The binder, a nanobody, covered a largely helical surface of an archaeal PIN domain-containing protein, where exposed phenylalanines, a leucine and a valine lay among lysines and other polar side chains. All structures were computed, and every outcome was estimated from the modelled interface rather than measured.

Target sequence: MRWILDACTLIYLIKTDLFSKFMNLTEYSVVIDSSVYQEVVIKGKAGSFPDASTAEISLNKFKIPVISIDITEELAQFRDPGESSCYILAKEEGVCLTSDDRAYKKFLNAGQKVVRLDSFYFEKLNQNKLTKAEFINILKKLESINATKPKSILFFMEKLQKRRGVEQND

Starting nanobody: QVQLQESGGGLVQAGGSLRLSCTTSGFIDDIDYYSWFRQAPGEEREFVGRIERSSGDARYADSVKGRFTISRDNAKNTFYLQMNSLKTEDTAVYYCAAQSEYLFFGYWGQGTQVTVSS

Predicted structure:
Amino acid sequence: MRWILDACTLIYLIKTDLFSKFMNLTEYSVVIDSSVYQEVVIKGKAGSFPDASTAEISLNKFKIPVISIDITEELAQFRDPGESSCYILAKEEGVCLTSDDRAYKKFLNAGQKVVRLDSFYFEKLNQNKLTKAEFINILKKLESINATKPKSILFFMEKLQKRRGVEQND
Amino acid sequence: QVQLQESGGGLVQAGGSLRLSCTTSGFIDDIDYYSWFRQAPGEEREFVGRIERSSGDARYADSVKGRFTISRDNAKNTFYLQMNSLKTEDTAVYYCAAQSEYLFFGYWGQGTQVTVSS
């Protein structure tokens, strides 16, 4: 089983400085498609976006495989190459990790396992791999770059209230 | 924690109608989407339609648009698939699913057979 990152999720991990934390928390291997690499690293460098160089360094540091796959047919269904590649690779093996609402709902419609980045971290809290304070800090970082939504934050904060009551009684 | 049970499957003539029900039980507070999928022999599981539990907004696969309607009754914890103008190519095992947007889980029913005869 593997995590397949779309372009926006890769960028969010870079912008929040959470890539190393993410890699330390994951139980699955992590991959990206060559179209995600092209979009984030190659095109990003050509456009002088500082995140592009940081993404390349992070991908190399963690030896993230870049998989080449034909996305021609799927581009008609999905908005961009990174979402298309996530869909194809997840059909073969894995779980798509995306923070885009349109992509998320497209994966749900396809019956594919799909997870949001903020939900990934919440599950690590439920597994006791994060403290409550660490999760709240991660959520604030995601909020600061619009990588999570007010509705999502409200959901998680309500769950933390119920979790606080249980922890206080332990 | 959530159990799903389909009912209403069976044999129907082409051009006919059939209504499937999916009853949900257990802790449903975190369920955001109710969906129908189908799988014909030797084929991959195919999306049929989805309804948002809170809003009632529904969406359909192109192959069933205009013929199939999803609805839900939140008071009964049940959602439905109304299938009209059935075709032989609609023959499949139909699965209901309930999914959370924020948590790592979705729940699936065991499926119900729908057979459309010519």

Numbering is sequential along each chain and follows no antibody scheme. At the start, CDR3 lay across the target's Val115, Phe122 and Phe155, while CDR1, CDR2 and part of the framework met the target's stretch from Lys105 to Gly111.

## Round 1: Y33V

Tyr33 in CDR1, which rested on the target's Lys105 and Leu108, became valine. The substitution was expected to reduce affinity sharply and was dropped. No reliable pose emerged, perhaps because valine was too short to cover Leu108.

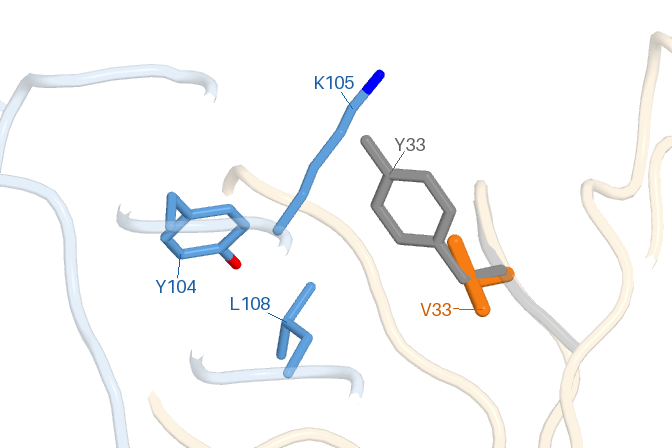
Y33V beside target Tyr104, Lys105 and Leu108, with the old side chain gray, the new one orange and target residues blue. Here and below, any dashes link polar atoms that lie close in one sampled model; a bond that most other predictions lack is treated as absent in the text.

## Round 2: F104I/F105Q

In CDR3, Phe104 touched the target's Trp3, Val115, Phe120 and Glu123, while Phe105 had no consistent partner. The predicted effect of replacing both was positive, and this became the running best. Ile104 lay against target Val115, Ser119 and Glu123, and Gln105 stayed free. The binder's Phe47 and Arg50 also gained packing against target Gly111 and Leu108, respectively. A smaller hydrophobe may have let the nanobody settle better, but neither substitution was tested alone.

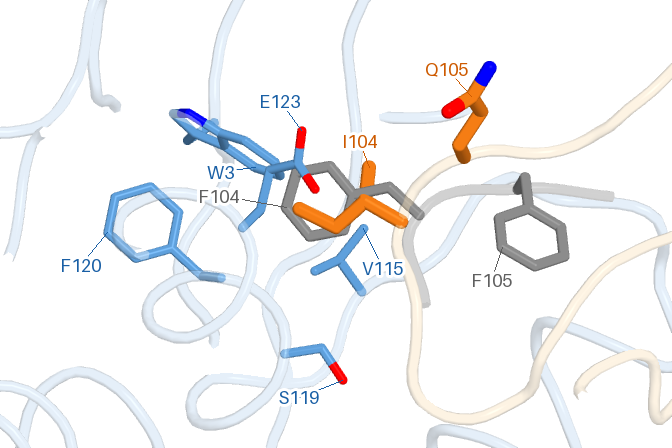
F104I/F105Q with target Trp3, Val115, Ser119, Phe120 and Glu123.

## Round 3: F27V

Valine replaced Phe27, a CDR1 residue that only grazed the target's Lys159 and Lys162. Predicted affinity was essentially unchanged, so Phe27 stayed. Valine made no lasting contact, suggesting that the ring had contributed little.

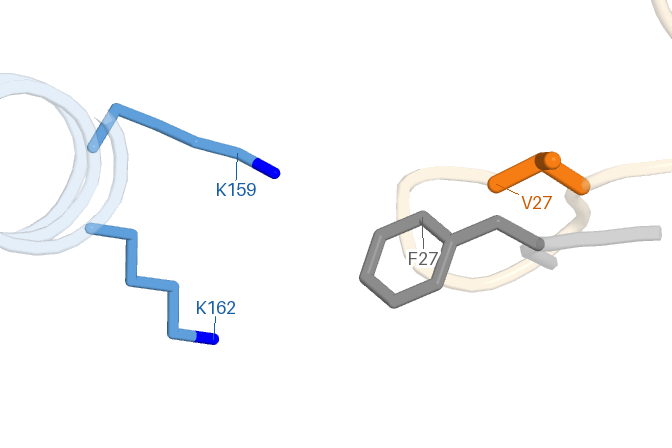
F27V near target Lys159 and Lys162.

## Round 4: I104R

The binder's Ile104, seated against target Val115, Ser119 and Glu123, became arginine. This variant was expected to be a much weaker binder and was discarded. It could not be placed with confidence. Despite the nearby glutamate, a long, charged side chain probably suited this partly nonpolar site poorly.

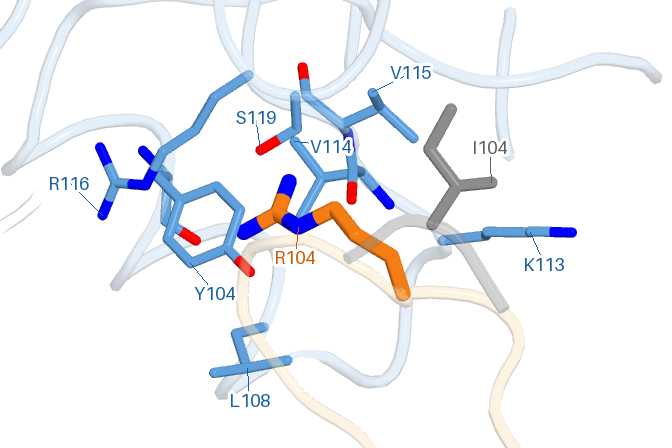
I104R laid onto the earlier pose, with target Tyr104, Leu108, Lys113, Val114, Val115, Arg116 and Ser119.

## Round 5: R50Q

Arg50 in CDR2 leaned on the target's Leu108 and hydrogen-bonded to its Asn109. Glutamine there was expected to hurt, and arginine was retained. The variant's pose was uncertain. Glutamine can also donate hydrogen bonds, but it may have lacked the reach to keep both contacts.

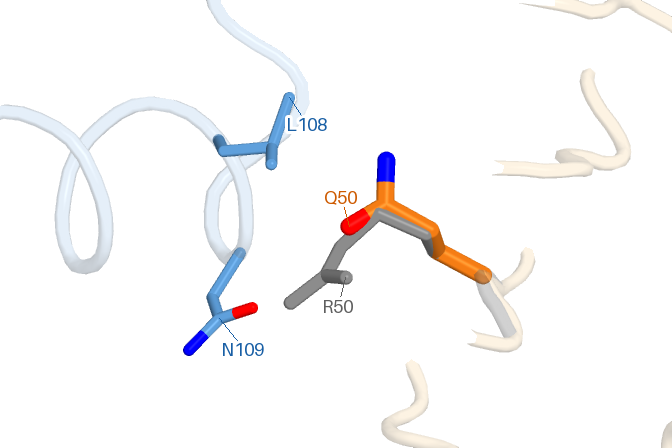
R50Q overlaid on the earlier pose, beside target Leu108 and Asn109.

## Round 6: Y102D

Aspartate replaced CDR3's Tyr102, which lay against the target's Ser152, Phe155 and Phe156 and made a backbone hydrogen bond to its Ser119. The predicted effect was strongly negative, so tyrosine stayed. No dependable pose was found, plausibly because a small charged group had displaced a ring from an aromatic patch.

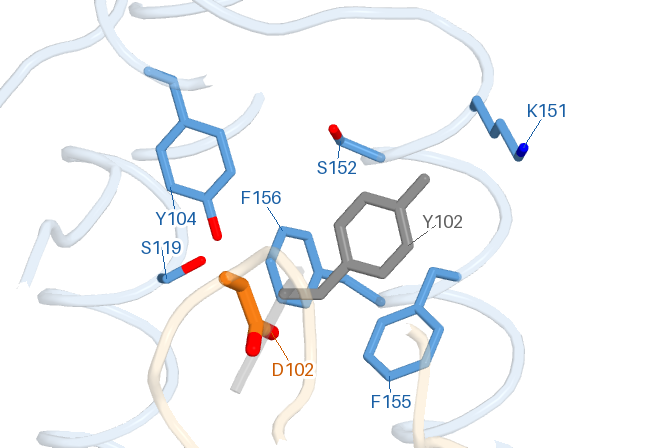
Y102D placed on the earlier pose, among target Tyr104, Ser119, Lys151, Ser152, Phe155 and Phe156.

## Round 7: Y33E

The binder's Tyr33, in contact with target Leu108, became glutamate. This was expected to hurt badly and was not kept. As with valine, no convincing complex formed in the model. Together, the two substitutions suggested that this position needed a broad ring to lay over the leucine.

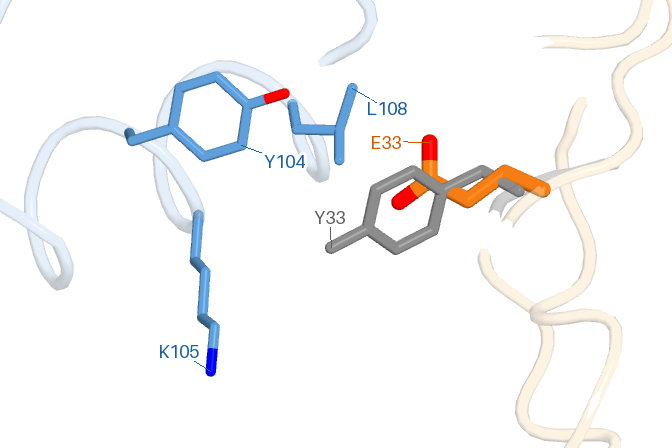
Y33E with target Tyr104, Lys105 and Leu108.

## Round 8: I104M

Methionine took the place of the binder's Ile104, which touched target Val115, Ser119 and Glu123. The predicted effect was neutral, and the running best stood. Met104 kept Val115 and Glu123 and traded Ser119 for the target's Trp3. Another medium-sized hydrophobe apparently served equally well.

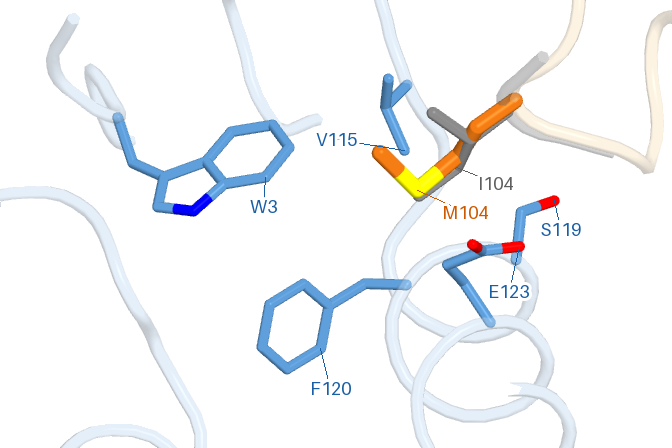
I104M among target Trp3, Val115, Ser119, Phe120 and Glu123.

## Round 9: I104W/Q105F

In CDR3, Ile104, again starting from its contacts with target Val115, Ser119 and Glu123, became tryptophan, and the unengaged Gln105 reverted to phenylalanine. The pair was expected to reduce affinity and was set aside. Trp104 reached target Trp3, Val115, Phe120, Glu123 and Lys124. The binder's Glu101 gained a backbone hydrogen bond to target Arg116, but its Arg50 stopped packing against target Leu108. Two bulky rings may have shifted the nanobody, although their effects could not be separated.

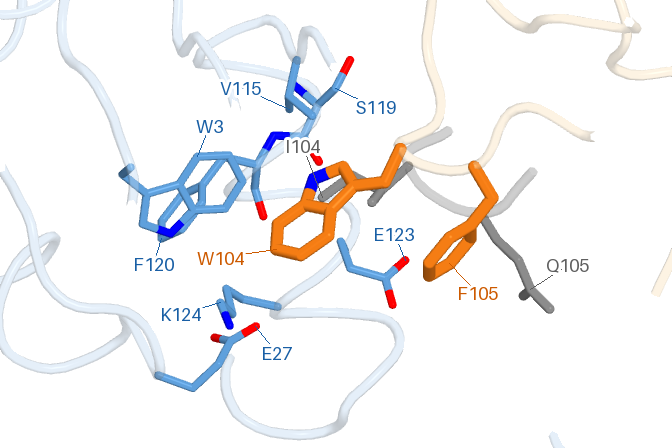
I104W/Q105F with target Trp3, Glu27, Val115, Ser119, Phe120, Glu123 and Lys124.

## Round 10: E52W

Glu52 in CDR2, which had no regular contact with the target, became tryptophan. The substitution was expected to enhance affinity and was carried forward. Trp52 rested on target Leu108, and the binder's Glu101 gained a backbone hydrogen bond to target Arg116. The large ring probably helped bury the exposed leucine.

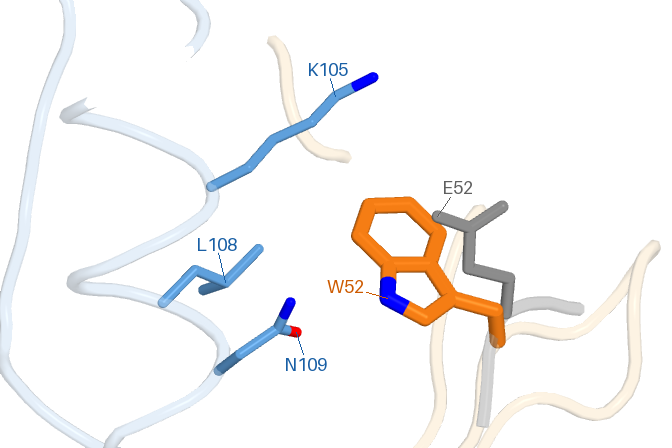
E52W beside target Lys105, Leu108 and Asn109.

## Round 11: D30Q/R59M

Asp30 in CDR1 touched the target's Phe155 and formed a salt bridge with its Lys159, while Arg59 in CDR2 lay against its Asn109. With both replaced, the design was expected to be a far weaker binder, and neither change was kept. The packing at both positions survived, but the salt bridge became a hydrogen bond, and the binder's Phe47 lost contact with target Ala110. Losing the charge pair was a plausible cause, though R59M could have contributed.

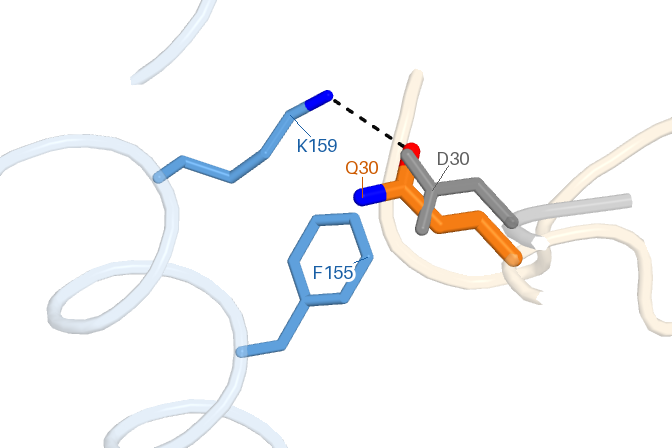
D30Q near target Phe155 and Lys159.

## Round 12: G106D

Aspartate replaced Gly106, a CDR3 residue without a stable target partner. This was expected to help, and it joined the running best. Asp106 packed against target Lys113 and formed a salt bridge with it, while the binder's Ile104 gained a backbone hydrogen bond to the same lysine. The new charge pair likely anchored this end of the loop.

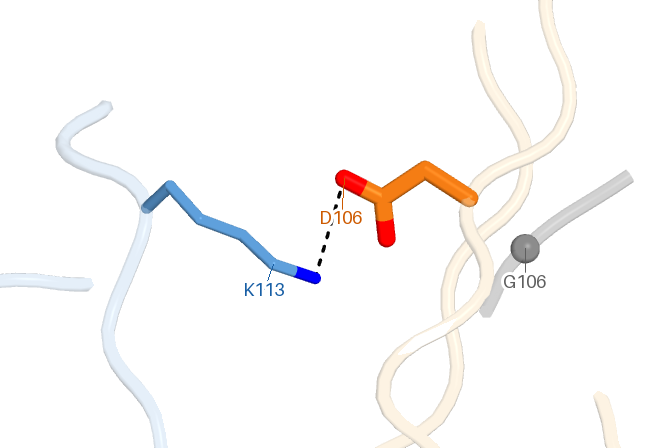
G106D beside target Lys113.

## Round 13: I104Q

The binder's Ile104, now hydrogen-bonded to target Lys113 as well as touching Val115, Ser119 and Glu123, became glutamine. A large negative effect was predicted, and isoleucine remained. No trustworthy pose resulted. Glutamine is close to methionine in size, so its polarity was the likelier problem.

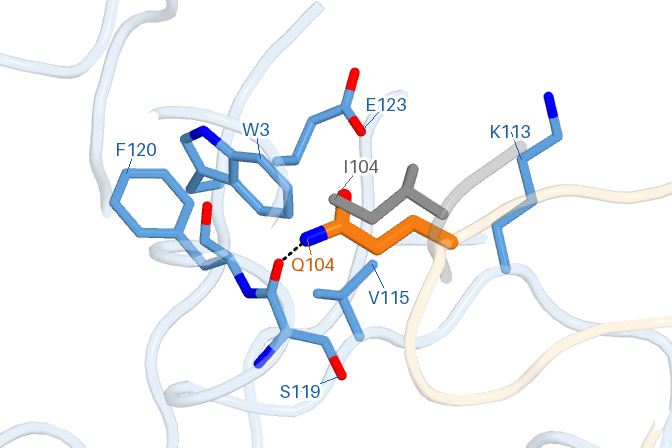
I104Q with target Trp3, Lys113, Val115, Ser119, Phe120 and Glu123.

## Round 14: Y34F

Tyr34 in CDR1 made no persistent target contact and was changed to phenylalanine. This was expected neither to help nor to hurt, so tyrosine stayed. Phe34 also stood clear of the target, and the hydroxyl appeared unimportant to the interface.

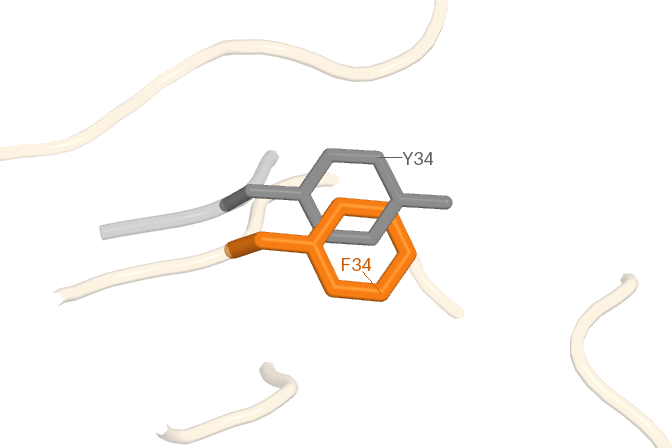
Y34F, with no target residue near enough to draw.

## Round 15: L103I/I104A

In CDR3, Leu103 lay against the target's Phe122 and Phe155, while Ile104 engaged target Lys113, Val115, Ser119 and Glu123. Changing both was expected to reduce affinity greatly, and the variant was dropped. Ile103 kept both phenylalanines and Ala104 lost only Ser119, so the contacts hardly explained the size of the effect. Alanine may have underfilled its site, or isoleucine's branching may have fitted less snugly.

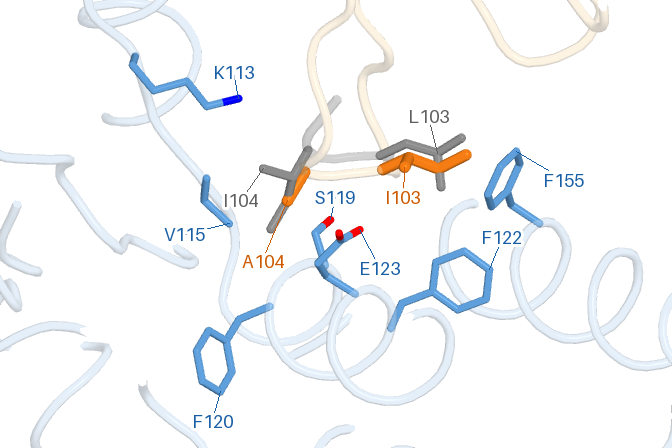
L103I/I104A among target Lys113, Val115, Ser119, Phe120, Phe122, Glu123 and Phe155.

## Round 16: L103I/D106G

The binder's Leu103, against target Phe122 and Phe155, became isoleucine, and its Asp106, paired with target Lys113, returned to glycine. The predicted effect was negative, leaving the running best unchanged. Ile103 touched only Phe155, and both the salt bridge and Ile104's backbone hydrogen bond to Lys113 disappeared. Undoing round 12 could account for this, so the cost of L103I itself remained unclear.

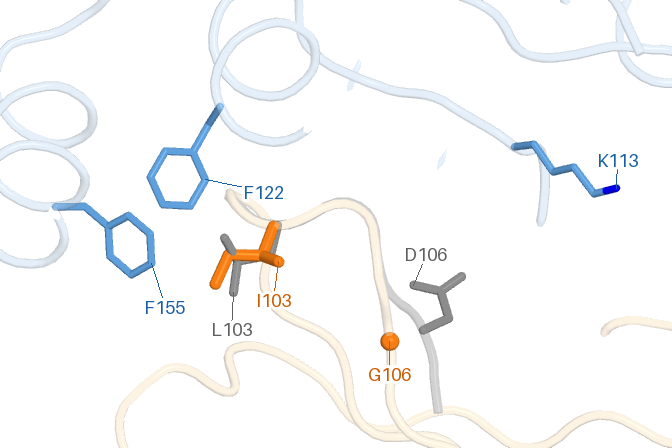
L103I/D106G with target Lys113, Phe122 and Phe155.

## The final design

The best design came from round 12 and carried E52W/F104I/F105Q/G106D. It was expected to be a much stronger binder than the starting nanobody, although its interface was predicted with only moderate confidence.

Final sequence: QVQLQESGGGLVQAGGSLRLSCTTSGFIDDIDYYSWFRQAPGEEREFVGRIWRSSGDARYADSVKGRFTISRDNAKNTFYLQMNSLKTEDTAVYYCAAQSEYLIQDYWGQGTQVTVSS

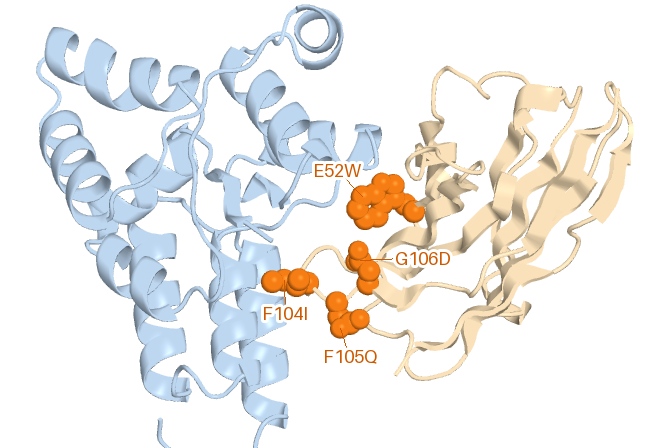
The whole final complex, with the target pale blue, the binder pale orange and side chains that differ from the start as orange spheres.

## What the predictions favored

CDR3 carried much of the interface. The predictions favored an aromatic ring at binder position 102 against target Phe155 and Phe156, with Leu103 alongside on target Phe122 and Phe155. Binder position 104 preferred a medium-sized hydrophobe, isoleucine or methionine, over target Val115. Charged or polar residues there fared very poorly, and alanine and tryptophan appeared only in unfavorable pairs.

Around the target's Leu108 and Asn109, the models favored large binder side chains: Tyr33, Arg50 and Trp52, although the tryptophan's contact did not persist in the final model. Acidic binder residues suited the target's basic ones, with Asp106 meeting Lys113, Asp30 meeting Lys159 and the unvaried Glu101 meeting Arg116. The predictions argued for keeping those pairs, and against shortening binder positions 33 and 50 or putting acids in place of the tyrosines at 33 and 102.